# Substitutions in a minibinder against a bacterial CoA-binding protein

Target, a bacterial CoA-binding protein: MNDACDISQRPEKPEGNPSPEEIRGILENCRTVAVVGLSNKPNRDSYRVALYLADHGYKVIPVNPALEEKGWEGIKAYNTIAQVPGEVDIIDLFRRADSIGELAADILAKKPRVVWLQLGIVNNPVAAILRKAGITVVQDKCIKIEHNALIGG

Starting binder: SEEIESLSIEQLKRQLRMLIKAYRQLKRRLREAKENGEDYEQIKELMREFLEEFRYYLRVYMEKRRRRRRSGGGEGEEEDEELDEEVEEFLQ

Here is the predicted structure of the unmutated complex.
């Protein structure tokens, strides 16, 4: 009985995540990653993850109005997902869970293969809607940690 | 689905609020698209999908809340009443 409140006090449980084998396939077959919420501060997780991705052969497309004309690491940044030219394999989200729904229309119009919600970010209703549209959704995982574990450093 | 039904009352409350926020944002985007003469049918379809998810989550939440009241675990009734008002306003 006393252990029942462990469930009520826990963070959101991500539903419907792909298996490790499916995640490995994503990481092996995707190349272009739009990193939404990418910070220009080197000590932030979004910066470190984006740098890791760039160092491991991914094309990083920064998406954050805070980057303005300065861009990120010499790469042009865009203010919105809609402004990113061309196709995107993965939209990698460093955004608050309660703001993910705001992006749904832009995500659906962009038609990425994958939407990736970083560690600590869960929005099960939006994930379900995106999955119905044929998009693979990963929640509550760090793409850098998964790449290191499943692909190797 | 069964995974949604395993969520706690507190998790369901948070999901309901996120759904309401997302739906309101889409409603604003729909208005803007209409004003600009843009194609808005995809936004309308997305809004319908969010409403379907909202109704499902609400049903599960209300059932779990009903079970909690019957078992005498009424702590949180003030927050439940606040959500009830928000839900009523949203459904109008």
């Amino acid at each position: 009985m006393n252990d029942a409140c462990d469930i009520s006090q826990r963070p959101e449980k991500p539903e419907g995540n792909p298996s490790p084998e499916e995640i490995r396939g994503i990481l092996e077959n995707c190349r272009t990653v739009a990193v939404v919420g990418l910070s220009n501060k080197p000590n932030r997780d979004s910066y470190r993850v984006a740098l890791y991705l760039a160092d491991h052969g991914y094309k990083v497309i920064p998406v954050n109005p805070a980057l303005e004309e300065k861009g990120w690491e010499g790469i042009k940044a865009y203010n919105t997902i809609a402004q990113v030219p061309g196709e995107v394999d993965i939209i990698d989200l460093f955004r608050r869970a309660d703001s993910i729904g705001e992006l749904a229309a832009d995500i659906l119009a962009k038609k990425p293969r994958v939407v990736w919600l970083q560690l600590g970010i869960v929005n099960n209703p939006v994930a379900a809607i995106l999955r119905k549209a044929g998009i693979t959704v990963v929640q509550d995982k760090c793409i850098k940690i998964e790449h290191n574990a499943l692909i190797g450093g | 689905s069964e995974e949604i039904e395993s969520l706690s009352i507190e998790q369901l409350k948070r999901q309901l609020r996120m759904l309401i926020k997302a739906y309101r944002q889409l409603k604003r985007r729909l208005r803007e698209a209409k004003e600009n003469g843009e194609d808005y049918e995809q936004i309308k379809e997305l809004m319908r999908e969010f409403l379907e998810e909202f109704r499902y989550y609400l049903r599960v939440y209300m059932e779990k809340r009903r079970r909690r009241r019957r078992s005498g675990g009424g702590e949180g009734e003030e927050e439940d009443e606040e959500l009830d008002e928000e839900v009523e306003e949203f459904l109008q």

All structures and changes in binding described here were computed, not measured.

## Leu19Phe + Glu49Gln

With Leu19Phe + Glu49Gln, binding was predicted to be comparable to that of the starting binder, which remained the working design. In the binder's second helix, Phe19 rested on target Pro125 as leucine had. In the third, Gln49 still grazed target Ile129 but no longer reached Lys132. Binder Glu3 gained a hydrogen bond to the backbone of target Gly16, perhaps offsetting contacts lost at binder Met18, Ala22 and Tyr57.

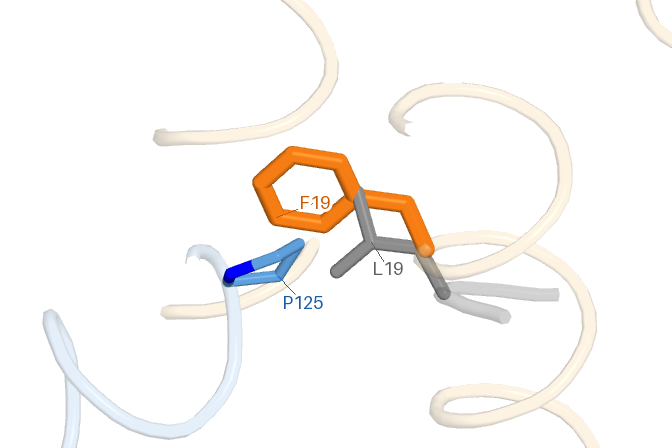
Leu19Phe beside target Pro125, with the old side chain gray, the new one orange and target residues blue. Throughout, dashed lines are the polar contacts of just the one model drawn; the discussion ignores those that don't recur across predictions.

## Ser8Gln + Leu19Ser + Gln42Ala

Edited by Ser8Gln + Leu19Ser + Gln42Ala, the binder was expected to bind less strongly, and it could not be placed reliably on the target. Its loop residue Ser8 had made no lasting contact, and Gln42 had only brushed target Leu108. Losing leucine's nonpolar cover over target Pro125 was therefore the likeliest cause, though it was not tested alone.

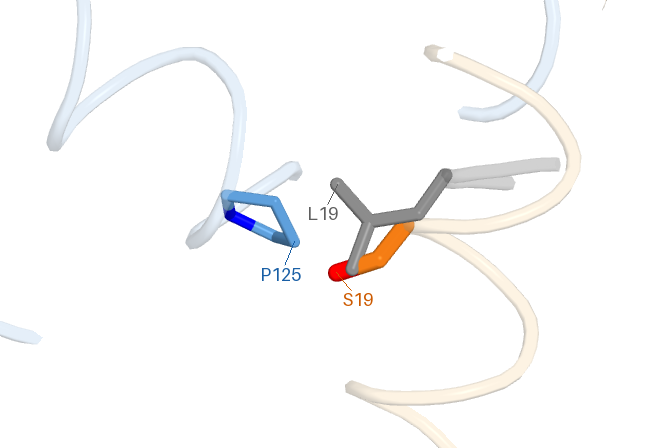
Leu19Ser beside target Pro125.

## Arg14Asn

Predicted binding after Arg14Asn was about the same, and the substitution was not kept. This second-helix position traded a salt bridge with the target's loop residue Glu12 for a hydrogen bond, while binder Phe50 and Glu53 lost contact with target Ala104 and Ile129, respectively. A neutral donor apparently served about as well as a positive charge.

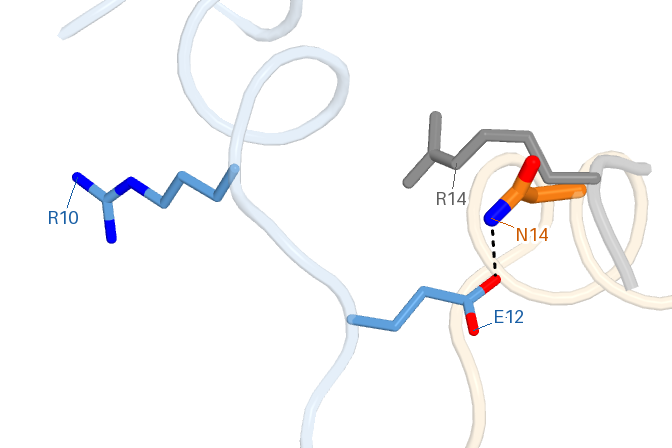
Arg14Asn with target Arg10 and Glu12.

## Gln25Tyr

With Gln25Tyr, binding was likely to be better, and this mutant became the working design. Both side chains lay against target Glu102 from the second helix, but the ring may have offered a broader, more rigid surface to the glutamate's carbon chain. Binder Glu49 also gained a salt bridge with target Lys132.

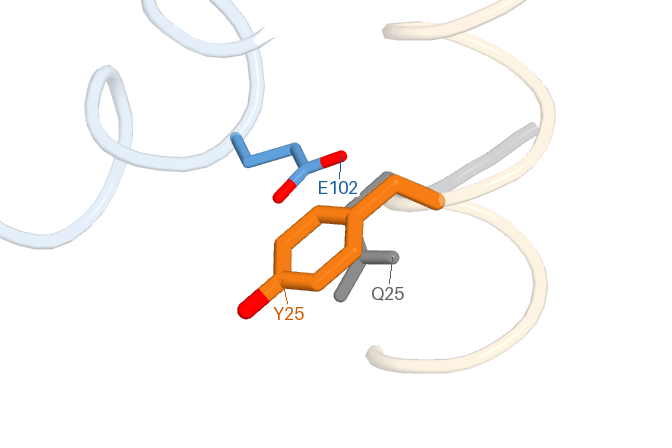
Gln25Tyr against target Glu102.

## Tyr25Asn

Carrying Tyr25Asn, the binder was predicted to bind far less strongly, with no dependable bound arrangement. Since both glutamine and tyrosine had reached target Glu102, asparagine was plausibly too short to make that contact. Tyr25 stayed.

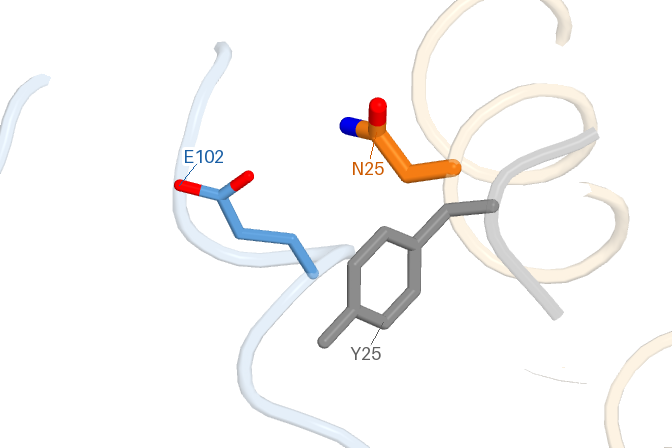
Tyr25Asn near target Glu102.

## Leu7Tyr + Leu46Tyr + Glu53Tyr

Modelled binding after Leu7Tyr + Leu46Tyr + Glu53Tyr was much weaker, and the binder's placement became uncertain. Its loop residue Leu7 had only skimmed target Glu15. In the third helix, Leu46 had nestled against target Ala104, Ala105 and Leu108, and Glu53 against Ile129. A bulky ring at 46 may have crowded that patch, but the three effects could not be separated.

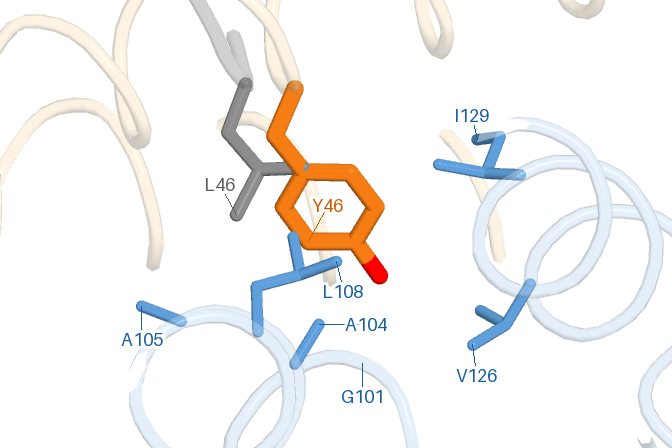
Leu46Tyr among target Gly101, Ala104, Ala105, Leu108, Val126 and Ile129.

## Lys21Glu + Ala22Asp

With Lys21Glu + Ala22Asp, binding was expected to be far poorer, and no convincing complex emerged. In the binder's second helix, Lys21 had formed a salt bridge with target Asp98, and Ala22 had sat against Gly101. The substitutions put two negative charges beside an acidic stretch of the target, one of them where only a methyl group had been.

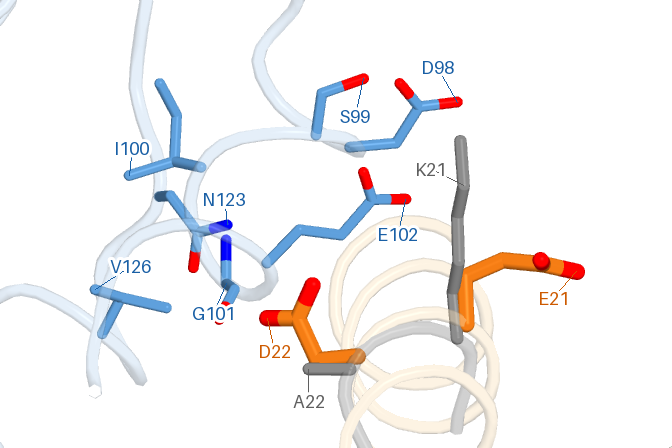
Lys21Glu + Ala22Asp laid onto the earlier design's pose, near target Asp98, Gly101 and Glu102.

## Lys21Glu

Given Lys21Glu alone, the binder was again predicted to bind far less strongly and lacked a reliable placement. Although the lysine had been near the like-charged target Arg96, its pairing with Asp98 seemed to matter more, and glutamate would turn that attraction into repulsion. This reversal was enough to account for the previous result, leaving the effect of Ala22Asp unknown.

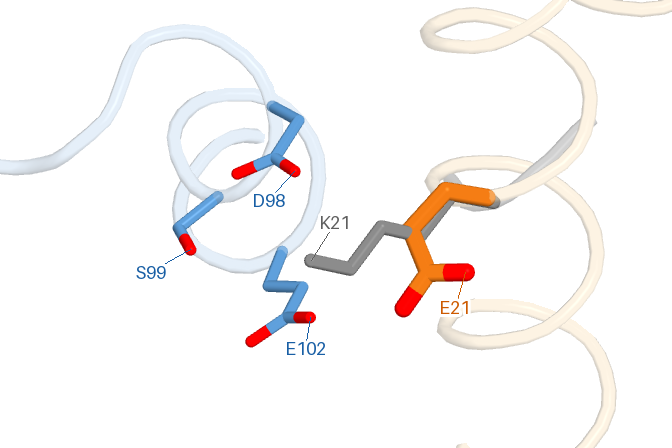
Lys21Glu laid onto the earlier design's pose, near target Asp98, Ser99 and Glu102.

## Gln15Leu + Met18Ile + Tyr25Arg

Computed binding after Gln15Leu + Met18Ile + Tyr25Arg was much weaker, with the docking left in doubt. Binder Gln15 had touched target Pro125 and made a hydrogen bond to Glu12, which leucine's side chain could not supply. Binder Met18 had spanned target Ala97, Asp98 and Asn123, where branched isoleucine might fit poorly. Arg25 could in principle pair with target Glu102, but any benefit was hidden in this combination.

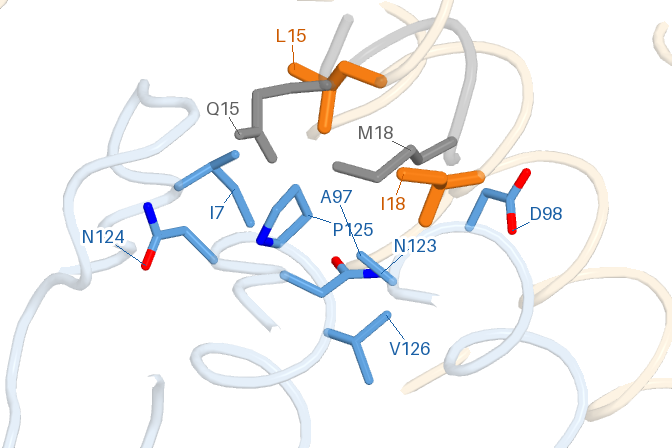
Gln15Leu + Met18Ile near target Ala97, Asp98, Asn123 and Pro125.

## Arg14Met + Leu19Ile + Glu53Asp

With Arg14Met + Leu19Ile + Glu53Asp, binding was likely to be far poorer, and the modelled complex was unreliable. Unlike the tolerated asparagine, Met14 offered no side-chain donor to target Glu12. Ile19 changed the shape facing target Pro125, and Asp53 shortened the reach toward Ile129. Any of these could have contributed.

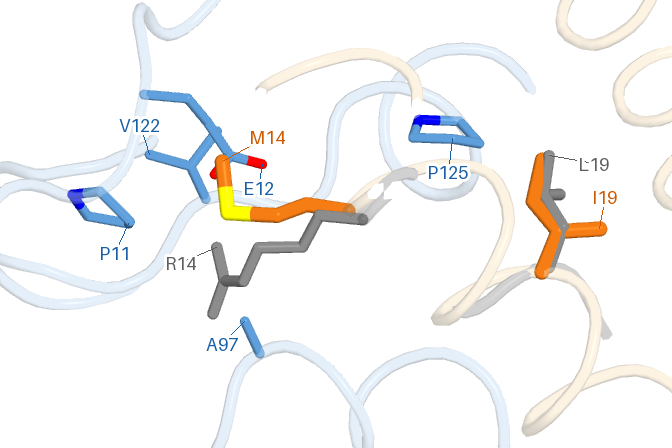
Arg14Met + Leu19Ile laid onto the earlier design's pose, near target Pro11, Glu12 and Pro125.

## Leu7Gln + Leu46Tyr + Phe50Asp

Edited by Leu7Gln + Leu46Tyr + Phe50Asp, the binder was expected to bind far less strongly and found no trustworthy position. Its Leu7 had been peripheral, but Phe50 had covered target Ala104, Val126 and Ile129, next to the patch under Leu46. Burying a carboxylate against such nonpolar residues is costly and probably contributed, as might the extra bulk at 46.

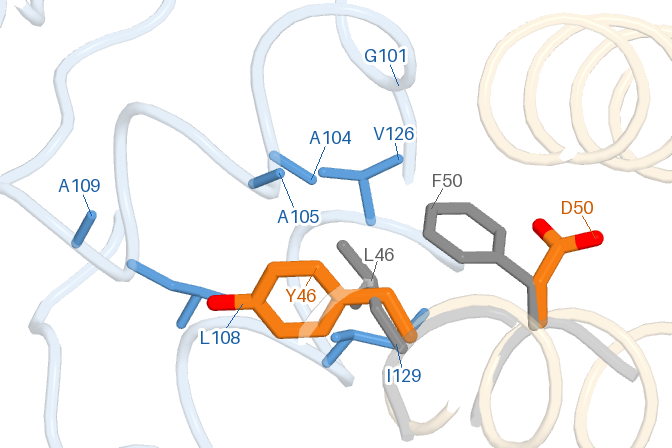
Leu46Tyr + Phe50Asp laid onto the earlier design's pose, near target Ala104, Leu108, Val126 and Ile129.

## Gln11Arg

Predicted binding after Gln11Arg was weaker, so glutamine stayed. Arginine at this second-helix position kept the contact with target Glu12 and added a salt bridge to it. The contacts did not explain the decline, which showed that a new charge pair need not help.

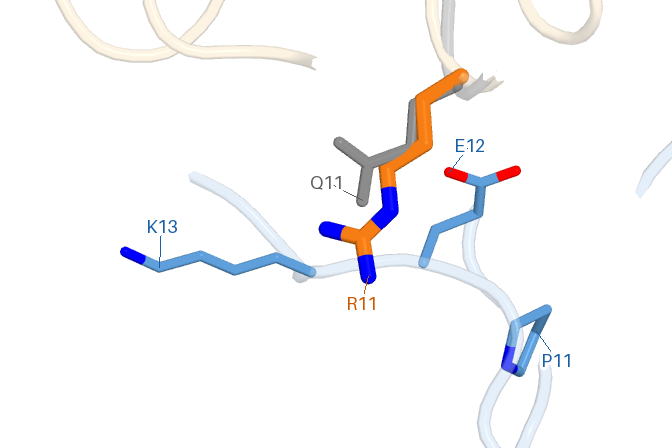
Gln11Arg with target Pro11, Glu12 and Lys13.

## Ile4Glu + Met18Tyr + Glu53Met

With Ile4Glu + Met18Tyr + Glu53Met, binding was predicted to be far poorer, and the binder's position was unresolved. Ile4, in its first helix, had bonded to target Glu15 through its backbone, so glutamate there would bring like charges close. Tyr18 put a rigid ring where methionine had fitted along target Ala97, Asp98 and Asn123, and Met53 removed a charge beside Ile129. No single cause was isolated.

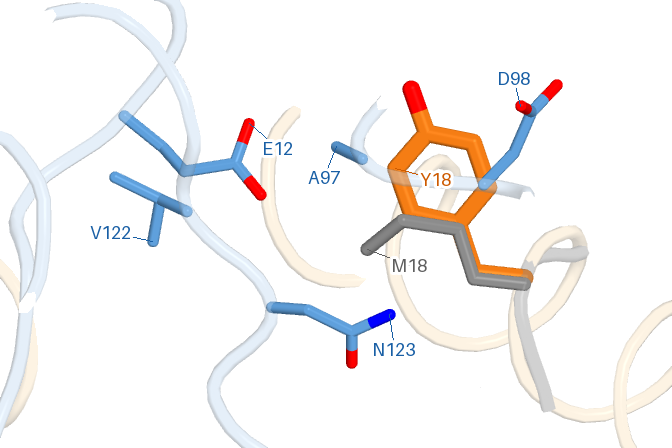
Met18Tyr laid onto the earlier design's pose, near target Ala97, Asp98 and Asn123.

## Met18Phe + Gln42Glu

Carrying Met18Phe + Gln42Glu, the binder was expected to bind less strongly, again without a credible bound structure. Its Gln42 had no persistent target contact, so suspicion fell on position 18. Isoleucine, tyrosine and phenylalanine there had all appeared in poorer mutants, suggesting a need for methionine's slender, flexible chain, though none was tried alone.

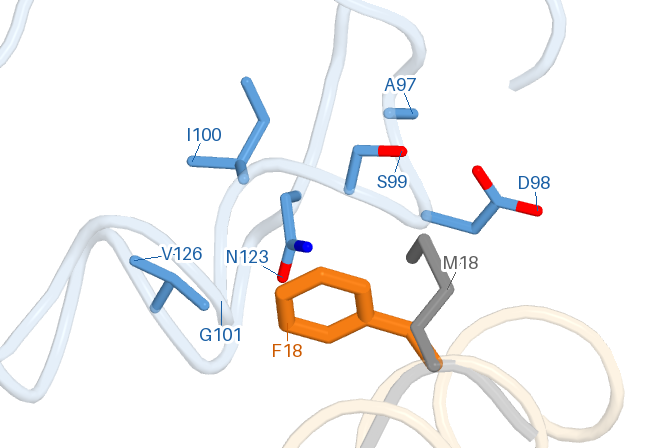
Met18Phe laid onto the earlier design's pose, near target Ala97, Asp98, Gly101 and Asn123.

## Leu26His + Ala33Met

Modelled binding after Leu26His + Ala33Met was much stronger, and this mutant became the working design. In the second helix, Leu26 had only grazed target Ala105, whereas histidine settled against it and made a hydrogen bond to the backbone of Gly101. Glycine's lack of a side chain leaves its backbone accessible to such a partner. Binder Phe50 meanwhile lost contact with target Ala104 and Val126. Position 33 made no steady contact before or after, so His26 was the likelier source of the gain, although the two were not separated.

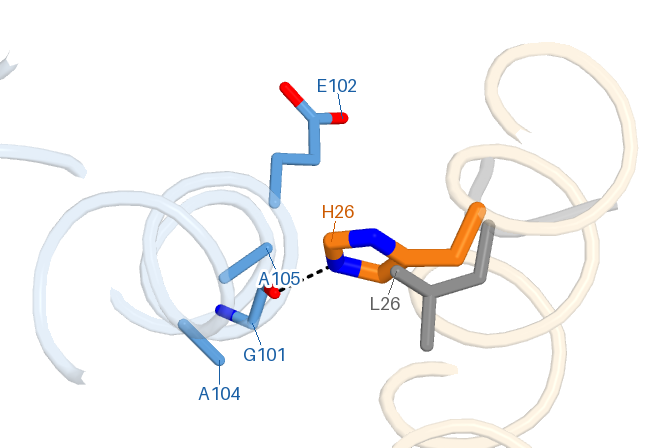
Leu26His with target Gly101, Glu102, Ala104 and Ala105.

## Glu53Met

With Glu53Met alone, binding was likely to be comparable, and the working design was unchanged. This third-helix position shifted its contact from target Ile129 to Pro125. Methionine suited the nonpolar proline ring, but exchanging one contact for another apparently brought no net gain.

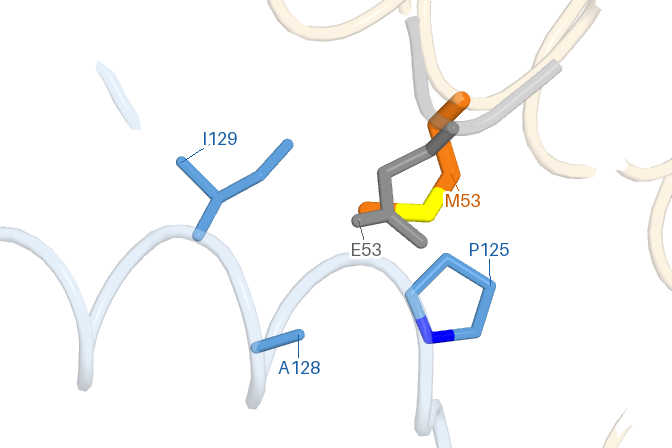
Glu53Met with target Pro125, Ala128 and Ile129.

## Glu53Met + Tyr56Lys + Asp80Ile

Edited by Glu53Met + Tyr56Lys + Asp80Ile, the binder was predicted to bind more strongly, and all three substitutions were kept. Met53 again lay against target Pro125. Neither position 56 in the third helix nor position 80 in a loop touched the target consistently, before or after. Since Glu53Met alone had been neutral, the gain seemed to need one or both of the others, for reasons the contacts did not reveal.

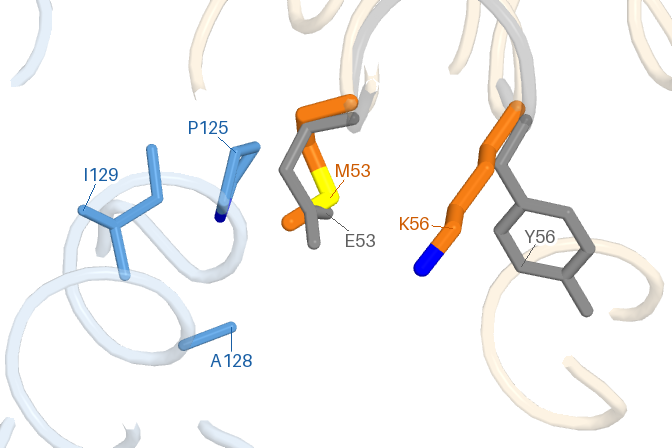
Glu53Met + Tyr56Lys, with target Pro125, Ala128 and Ile129.

## The final design

The best design carried Gln25Tyr + Leu26His + Ala33Met + Glu53Met + Tyr56Lys + Asp80Ile. Its interface was modelled with confidence, and its predicted binding was far better than the starting binder's.

Final sequence: SEEIESLSIEQLKRQLRMLIKAYRYHKRRLREMKENGEDYEQIKELMREFLEMFRKYLRVYMEKRRRRRRSGGGEGEEEIEELDEEVEEFLQ

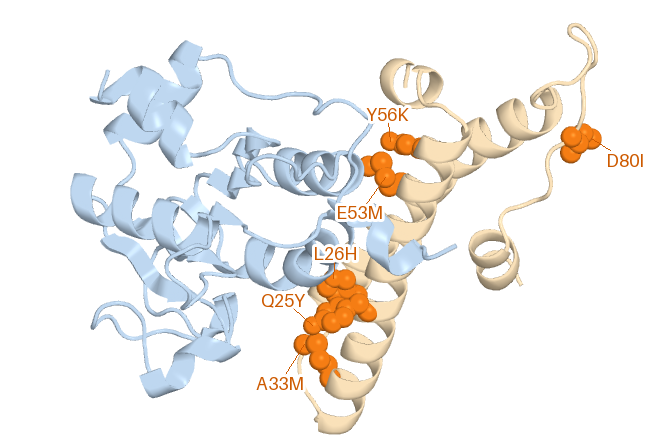
The final complex, with the target pale blue, the binder pale orange and side chains that differ from the start as orange spheres.

## What this target wants from a binder

The predictions favored an interface carried by the binder's second and third helices. Facing the target's acidic stretch, they favored lysine at 21 for Asp98 and tyrosine at 25 against Glu102, with histidine at 26 probably helping through the Gly101 backbone. Binder Arg29 and Glu49 supplied further salt bridges, to target Asp106 and Lys132. At binder position 14, arginine and asparagine served about equally.

The remaining preferences were less certain, resting largely on combined substitutions. They pointed to flexible methionine at binder position 18, small alanine at 22, leucine at 46 against target Ala104 and Ala105, and phenylalanine at 50 against Gly101 and Ile129. Target Pro125 was covered by binder Leu19, Met53 and Tyr57, and position 19 seemed to need a sizeable nonpolar side chain.

The predictions most clearly disfavored glutamate at binder position 21, short asparagine at 25 and arginine at 11. More tentatively, they argued against rings or branching at 18, serine at 19, tyrosine at 46 and a negative charge at 50.